A nanobody against Sarcoptiformes sulfiredoxin

The target, sulfiredoxin from Sarcoptiformes: MSSDKLTSIHTAQIDEIHDVPLIVIRRPIPPVLDEVKVKSLMETYKTNPNQIPPIDVMWIKGSEGGNYYYSFGGCHRFEAVKRLKMEKIKCKLFQTSADDLLFYLGTKPDLK

The starting nanobody, numbered sequentially along its chain: QVQLVESGGGVVQPGRSLRLSCAASGSLDYMLEVGWYRQAPGKQRELVASINNIPELTNYADSVKGRFTISRDNSKNTMYLQMNSLKPEDTAVYYCYAERYQFNAGGGAHQYDYWGQGTQVTVSS

This is the structural model for those sequences.
């Protein structure tokens, strides 16, 4: 991770919770869903959303400065929000690099 | 569709100031990042300043920190680059840019979606 680029960004906000539009979050691994869990989460989002923890989202700066957002966990929360037609989901952002995608994808995409 | 139009460039002496404007024909509220790049003759285009939305951050190239300030006025759908204490090495074509929200999770490398036409800034005695 390049220290010069990190020094130029206010990193104190990276560990905070953000409401992130579903449309910018990439989830390349198909989910395995328990329908009972999804429906339970949908009800909780409607009645007591503060009990639901944020999903983890990787924020990656591409080689030409593009912004990419990857999520690999939290498939039931994501599906619940999607079915409820919500625009945004609570996320905890972690800035990382495309190298970390190798662990999840088996390849490193050319993110620019 | 968003169109970006820069203005405010010109020829100035070292130590003087300029304010660049970038007017957008569409809303900038739905952008992941907005800002300014510059390109001097024979050099690659480089980041000058940006406002990121997710997370909310501003960023400046080291060469302009303390001299340049990026801002925006949402009521006018316009962003600005205040350039103080200009130096000859700031001579370049300045481009505003915007990166929109991604609507498709499918293939293709991500790119900045919108660029202005550029405005020339020349700092010379």

All structures and binding changes here are computed predictions, not laboratory measurements.

1. Against the starting design, our first baseline, E99H with Q111N is predicted to bind far worse. In CDR3, the binder's E99 lies against target G66 and hydrogen-bonds to N67, including its backbone, while Q111 only grazes target Y68. The variant has no reliable pose. Losing the glutamate's hydrogen bonds is a plausible cause, though the substitutions are not separated.

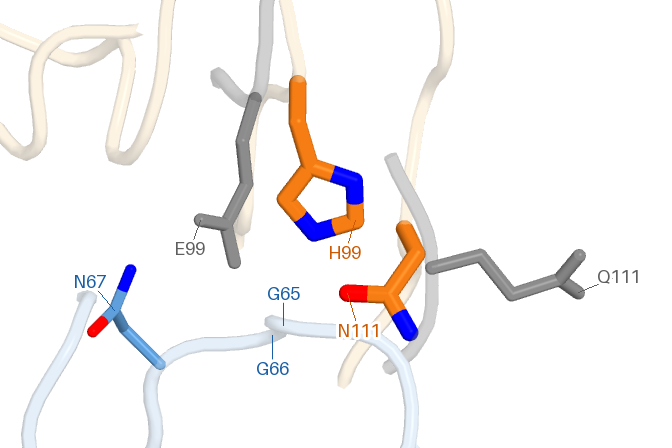
E99H and Q111N near target G65, G66 and N67, with old side chains gray, new ones orange and target residues blue. Here and below, any dashes link polar atoms that lie close in one sampled model; the description keeps to bonds found in a majority of the models.

2. E56D, T58D and Y101N together probably leave the binder holding the target much less tightly, by prediction. In the baseline, E56 of CDR2 makes a backbone hydrogen bond with target Q13, T58 has no lasting contact, and Y101 of CDR3 rests on target I23 and V24. Small, polar asparagine would cover those greasy side chains poorly, but with no dependable pose we cannot apportion the loss.

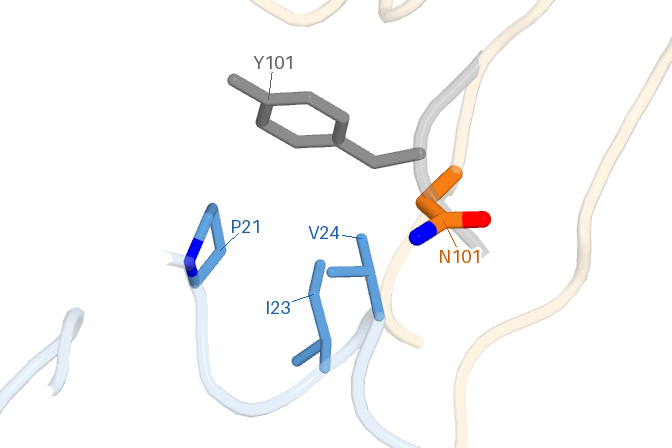
Y101N, laid onto the earlier design's pose, near target P21, I23 and V24.

3. Predicted binding under E33L and I54L is severely impaired. E33 of CDR1 forms a salt bridge with target K61 and a hydrogen bond with N67, and a leucine side chain can do neither. I54 of CDR2 fits against target V20, P21 and Y69, where leucine's different branching may also matter. No convincing complex emerges.

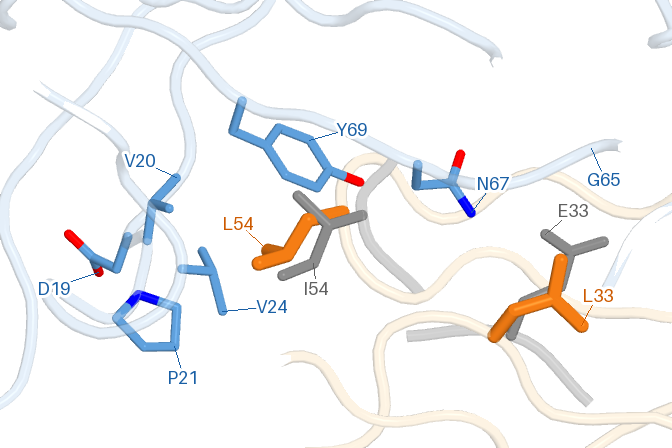
I54L and E33L near target V20, P21, N67 and Y69.

4. With Y112K, predicted binding improves, and this variant becomes the baseline. Neither tyrosine nor lysine at this CDR3 position keeps a contact with the target, but binder N104 now meets target R26. The effect may be indirect, through the way the loop sits.

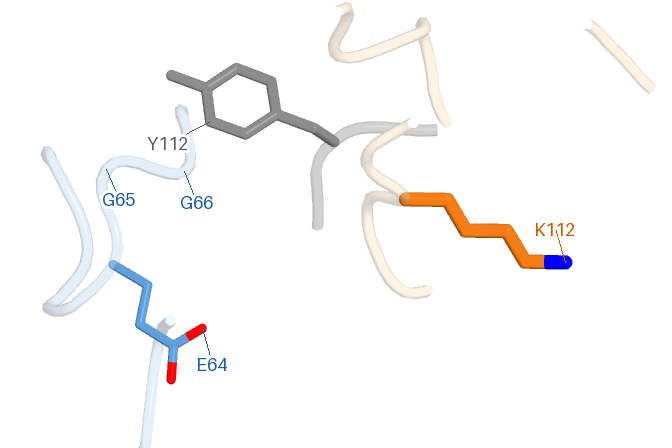
Y112K near target E64, G65 and G66.

5. Under A105S, the computed affinity barely moves, so the baseline stays. Neither side chain at this CDR3 position engages the target steadily, so an added hydroxyl presumably has little to gain or disturb.

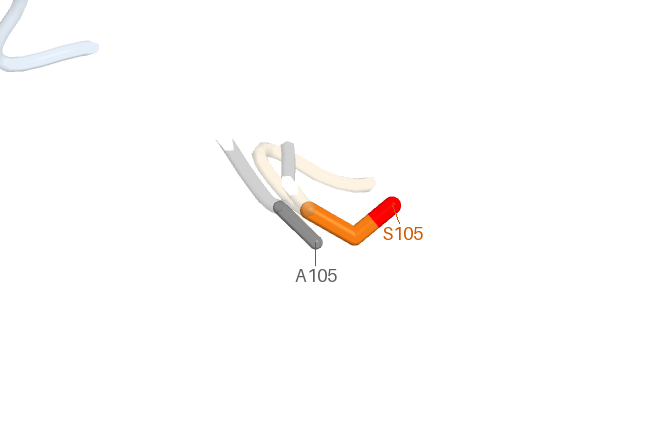
A105S, with no target residue close enough to be drawn.

6. Compared with the baseline, E99V comes out far worse in the prediction, with no trustworthy pose. Valine's short hydrocarbon side chain cannot replace glutamate's hydrogen bonding to target N67. This substitution stands alone, and together with the earlier histidine it suggests that the site needs glutamate's reach and acceptor oxygens.

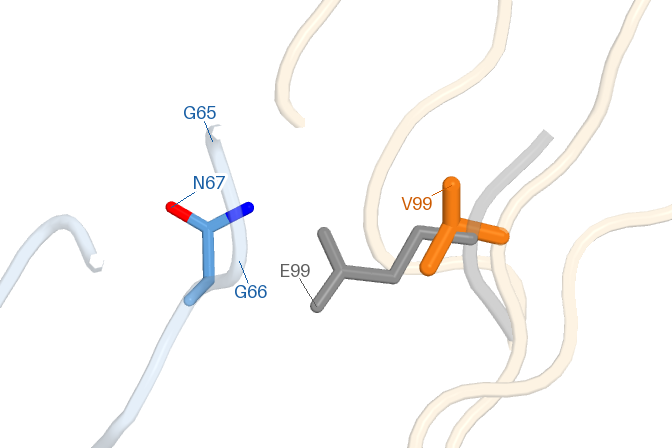
E99V near target G65, G66 and N67.

7. I54S is expected to leave the binder attached much less tightly. Besides filling the space against target V20, P21 and Y69, I54 makes a backbone hydrogen bond to Y69. Serine has the same backbone groups, yet the pose becomes uncertain, which points to the hydrophobic side chain as the important part.

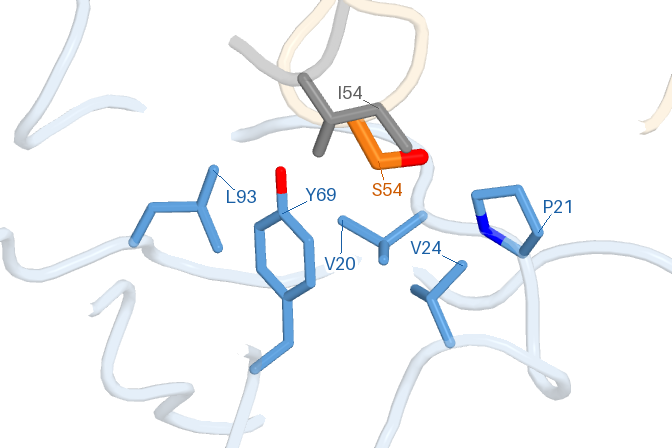
I54S near target V20, P21 and Y69.

8. Modelled binding under L32D is badly impaired, and no placement is reliable. L32 of CDR1 leans on target Y69. Aspartate would put a charge against that aromatic ring, probably paying to shed its water with little in return.

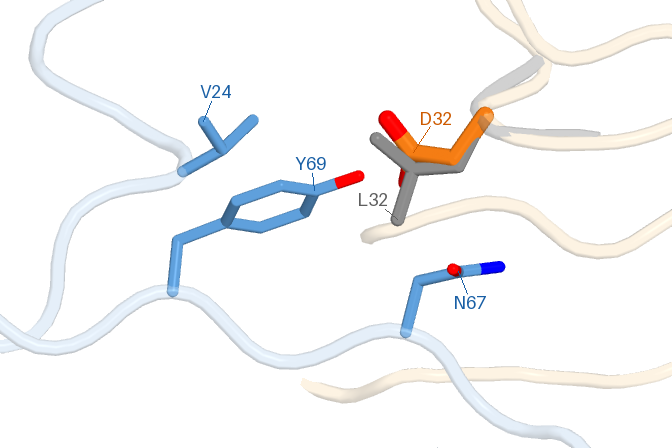
L32D, laid onto the earlier design's pose, near target V24, N67 and Y69.

9. As for P55M, predicted binding suffers greatly. P55 of CDR2 sits on target W59 and L93. Methionine keeps both and adds packing and a backbone hydrogen bond with target H18. Binder L32 also reaches target V24, and binder N52 bonds to target Y69, but I54 loses its backbone bond to Y69. Proline's rigid ring may hold the loop in shape for that bond. Added contacts need not mean a better design.

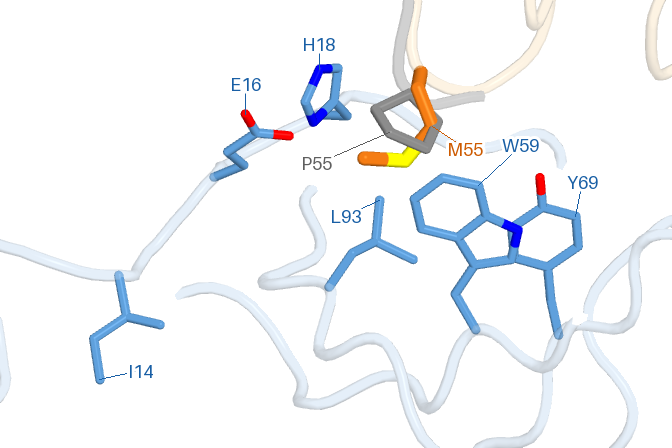
P55M near target H18, W59, Y69 and L93.

10. Under Q111Y, predicted affinity stays about level, and the substitution is not kept. In this baseline the glutamine has no steady partner, whereas tyrosine lies against G66 and K112 of the target. The contacts do not explain why this brings no gain.

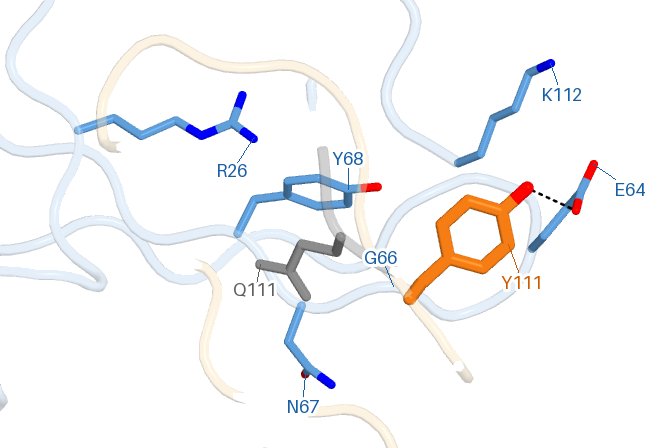
Q111Y near target R26, G66, Y68 and K112.

11. Set against the baseline, E56P, F103L and A105S together are predicted to bind better, and all are carried forward. E56 by now only brushes target Q13, while proline packs against target H18, as its neighbour P55 now does too. L103 keeps phenylalanine's hydrophobic contact with target I23, S105 stays out of contact, and binder N104 loses its packing on target R26. A stiffer CDR2 may help, but only A105S has been tried alone, with no clear effect.

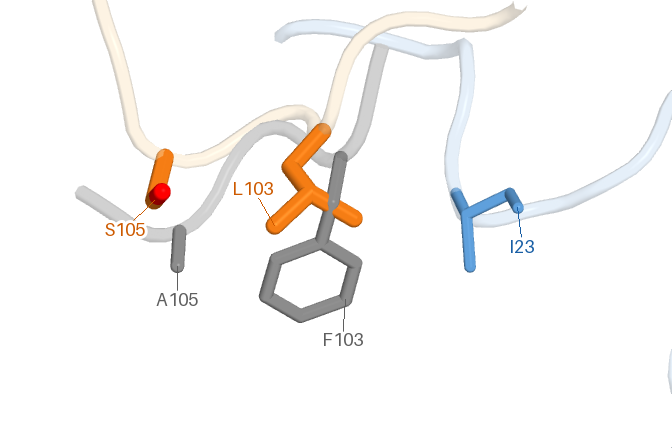
F103L and A105S, with target I23.

12. N52D, P55T and N104K are expected to leave the binder gripping far less tightly, and the pose is unresolved. In the baseline, N52 lightly touches target W59, K61, N67 and Y69, N104 skims target R26, and P55 rests on target H18, W59 and L93. Losing proline again is one suspect. A lysine close to R26 could also be repelled.

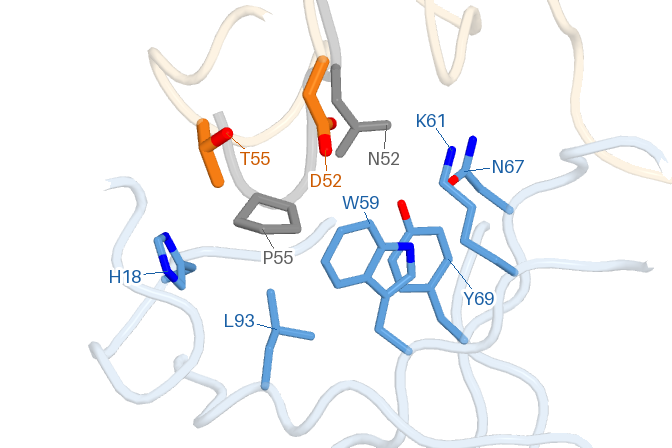
P55T and N52D, laid onto the earlier design's pose, near target H18, W59, K61 and L93.

13. Computed binding under E99L, Y101S and A109I is heavily impaired, with no credible pose. Leucine lacks E99's hydrogen-bonding group for target N67, and serine is too small to cover target P21, I23 and V24 as Y101 does. Isoleucine also adds bulk where A109 meets the target's K112. Given E99V, the lost glutamate might be explanation enough.

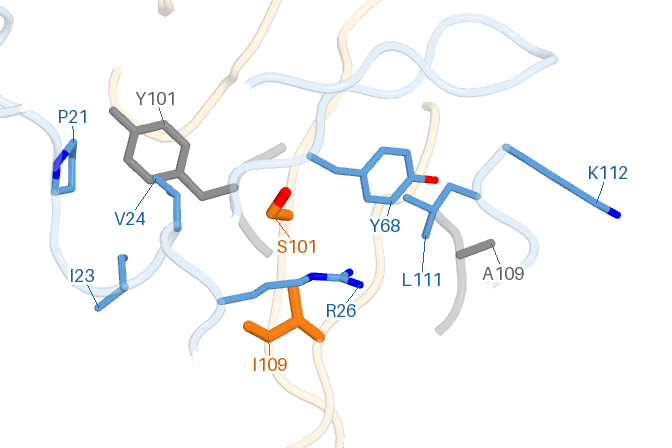
A109I and Y101S, laid onto the earlier design's pose, near target P21, I23, V24 and K112.

14. With L32V, predicted binding suffers, though less drastically, and the baseline stays. Valine packs against target N67 and Y69 just as leucine does. The shorter side chain may fit less snugly, but the contacts themselves show no cause.

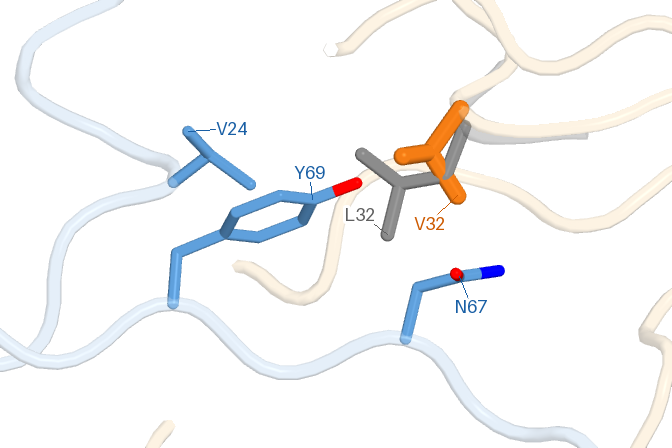
L32V near target V24, N67 and Y69.

15. Under L32Y, E33K and Y101T, modelled affinity falls steeply, and the pose is in doubt. Lysine replaces E33's salt-bridging carboxylate with a charge that should repel target K61. Tyrosine may crowd target N67 and Y69, and threonine offers target P21, I23 and V24 less surface than Y101. Any of these could contribute.

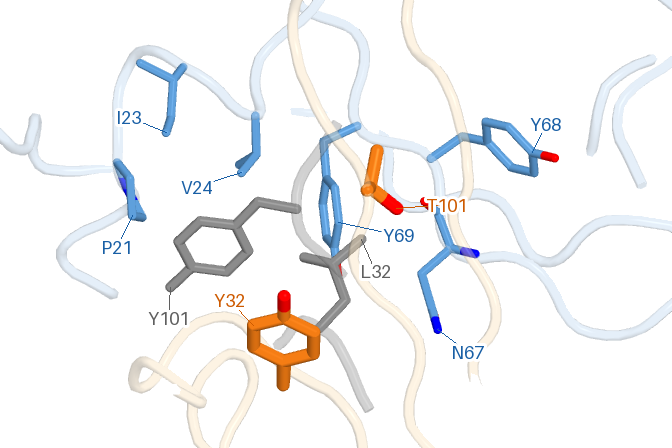
L32Y and Y101T, laid onto the earlier design's pose, near target I23, V24, N67 and Y69.

16. Relative to the baseline, N52Y, G106F and G107N are predicted to bind worse. Y52 settles on target W59, which asparagine only brushes. Both glycines graze target R26; F106 does no more, and N107 has no lasting contact. Replacing glycines may restrict CDR3, although the contacts leave the loss unexplained.

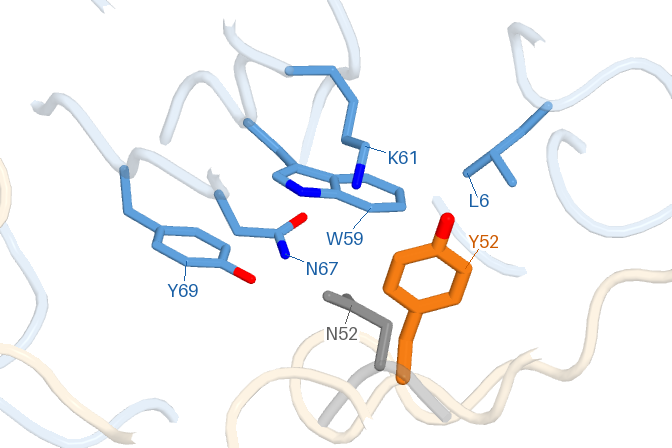
N52Y near target W59, K61, N67 and Y69.

17. M31V with L32V is predicted to leave the binder holding on much more tightly, and both are kept. Position 31 has no steady contact before or after, and V32 only skims target V24, N67 and Y69. However, the pose shifts: binder Y30 now packs against target P21 and I23 and hydrogen-bonds to E87, while binder Y101 leaves P21. Since L32V alone is worse on the same baseline, M31V appears to make the difference, perhaps by reshaping CDR1. Whether it would help without L32V is untested.

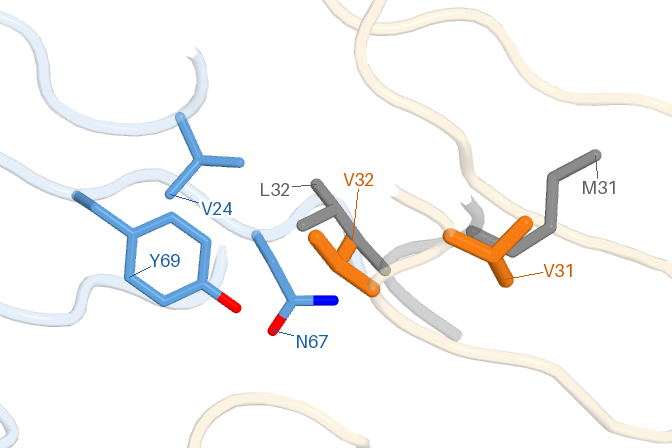
L32V and M31V near target V24, N67 and Y69.

The best design carries M31V, L32V, E56P, F103L, A105S and Y112K. Its interface is modelled with confidence, and it is predicted to bind far better than the starting design.

Final sequence: QVQLVESGGGVVQPGRSLRLSCAASGSLDYVVEVGWYRQAPGKQRELVASINNIPPLTNYADSVKGRFTISRDNSKNTMYLQMNSLKPEDTAVYYCYAERYQLNSGGGAHQKDYWGQGTQVTVSS

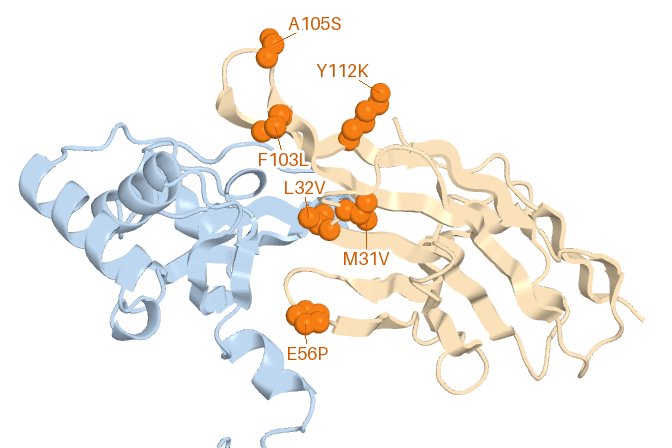
The whole final complex, with the target pale blue, the binder pale orange and side chains that differ from the start as orange spheres.

For this target, the predictions favor polar anchors beside close hydrophobic packing. The binder's anchors are glutamates: E99 hydrogen-bonds to target N67, and E33 pairs with target K61 while also bonding to N67. In the final model, binder Q111 adds hydrogen bonds to target R26 and the N67 backbone.

For packing, they favor isoleucine at binder position 54 against target V20, P21 and Y69, and the binder's P55, P56 and L57 across target I14, H18, W59 and L93. Target I23 and its neighbours take broad or hydrophobic side chains, supplied by binder Y30, Y101 and L103. Position 32 suits an aliphatic residue, with valine favored only alongside V31.

The predictions argue against replacing E99 or P55, or putting a small polar residue at 54 or a negative charge at 32. Changing E33 or shrinking Y101 also looks costly, though those substitutions appear only in combinations. Positions without steady contacts, such as 31 and 112, are worth varying, since they may affect how their neighbours meet the target.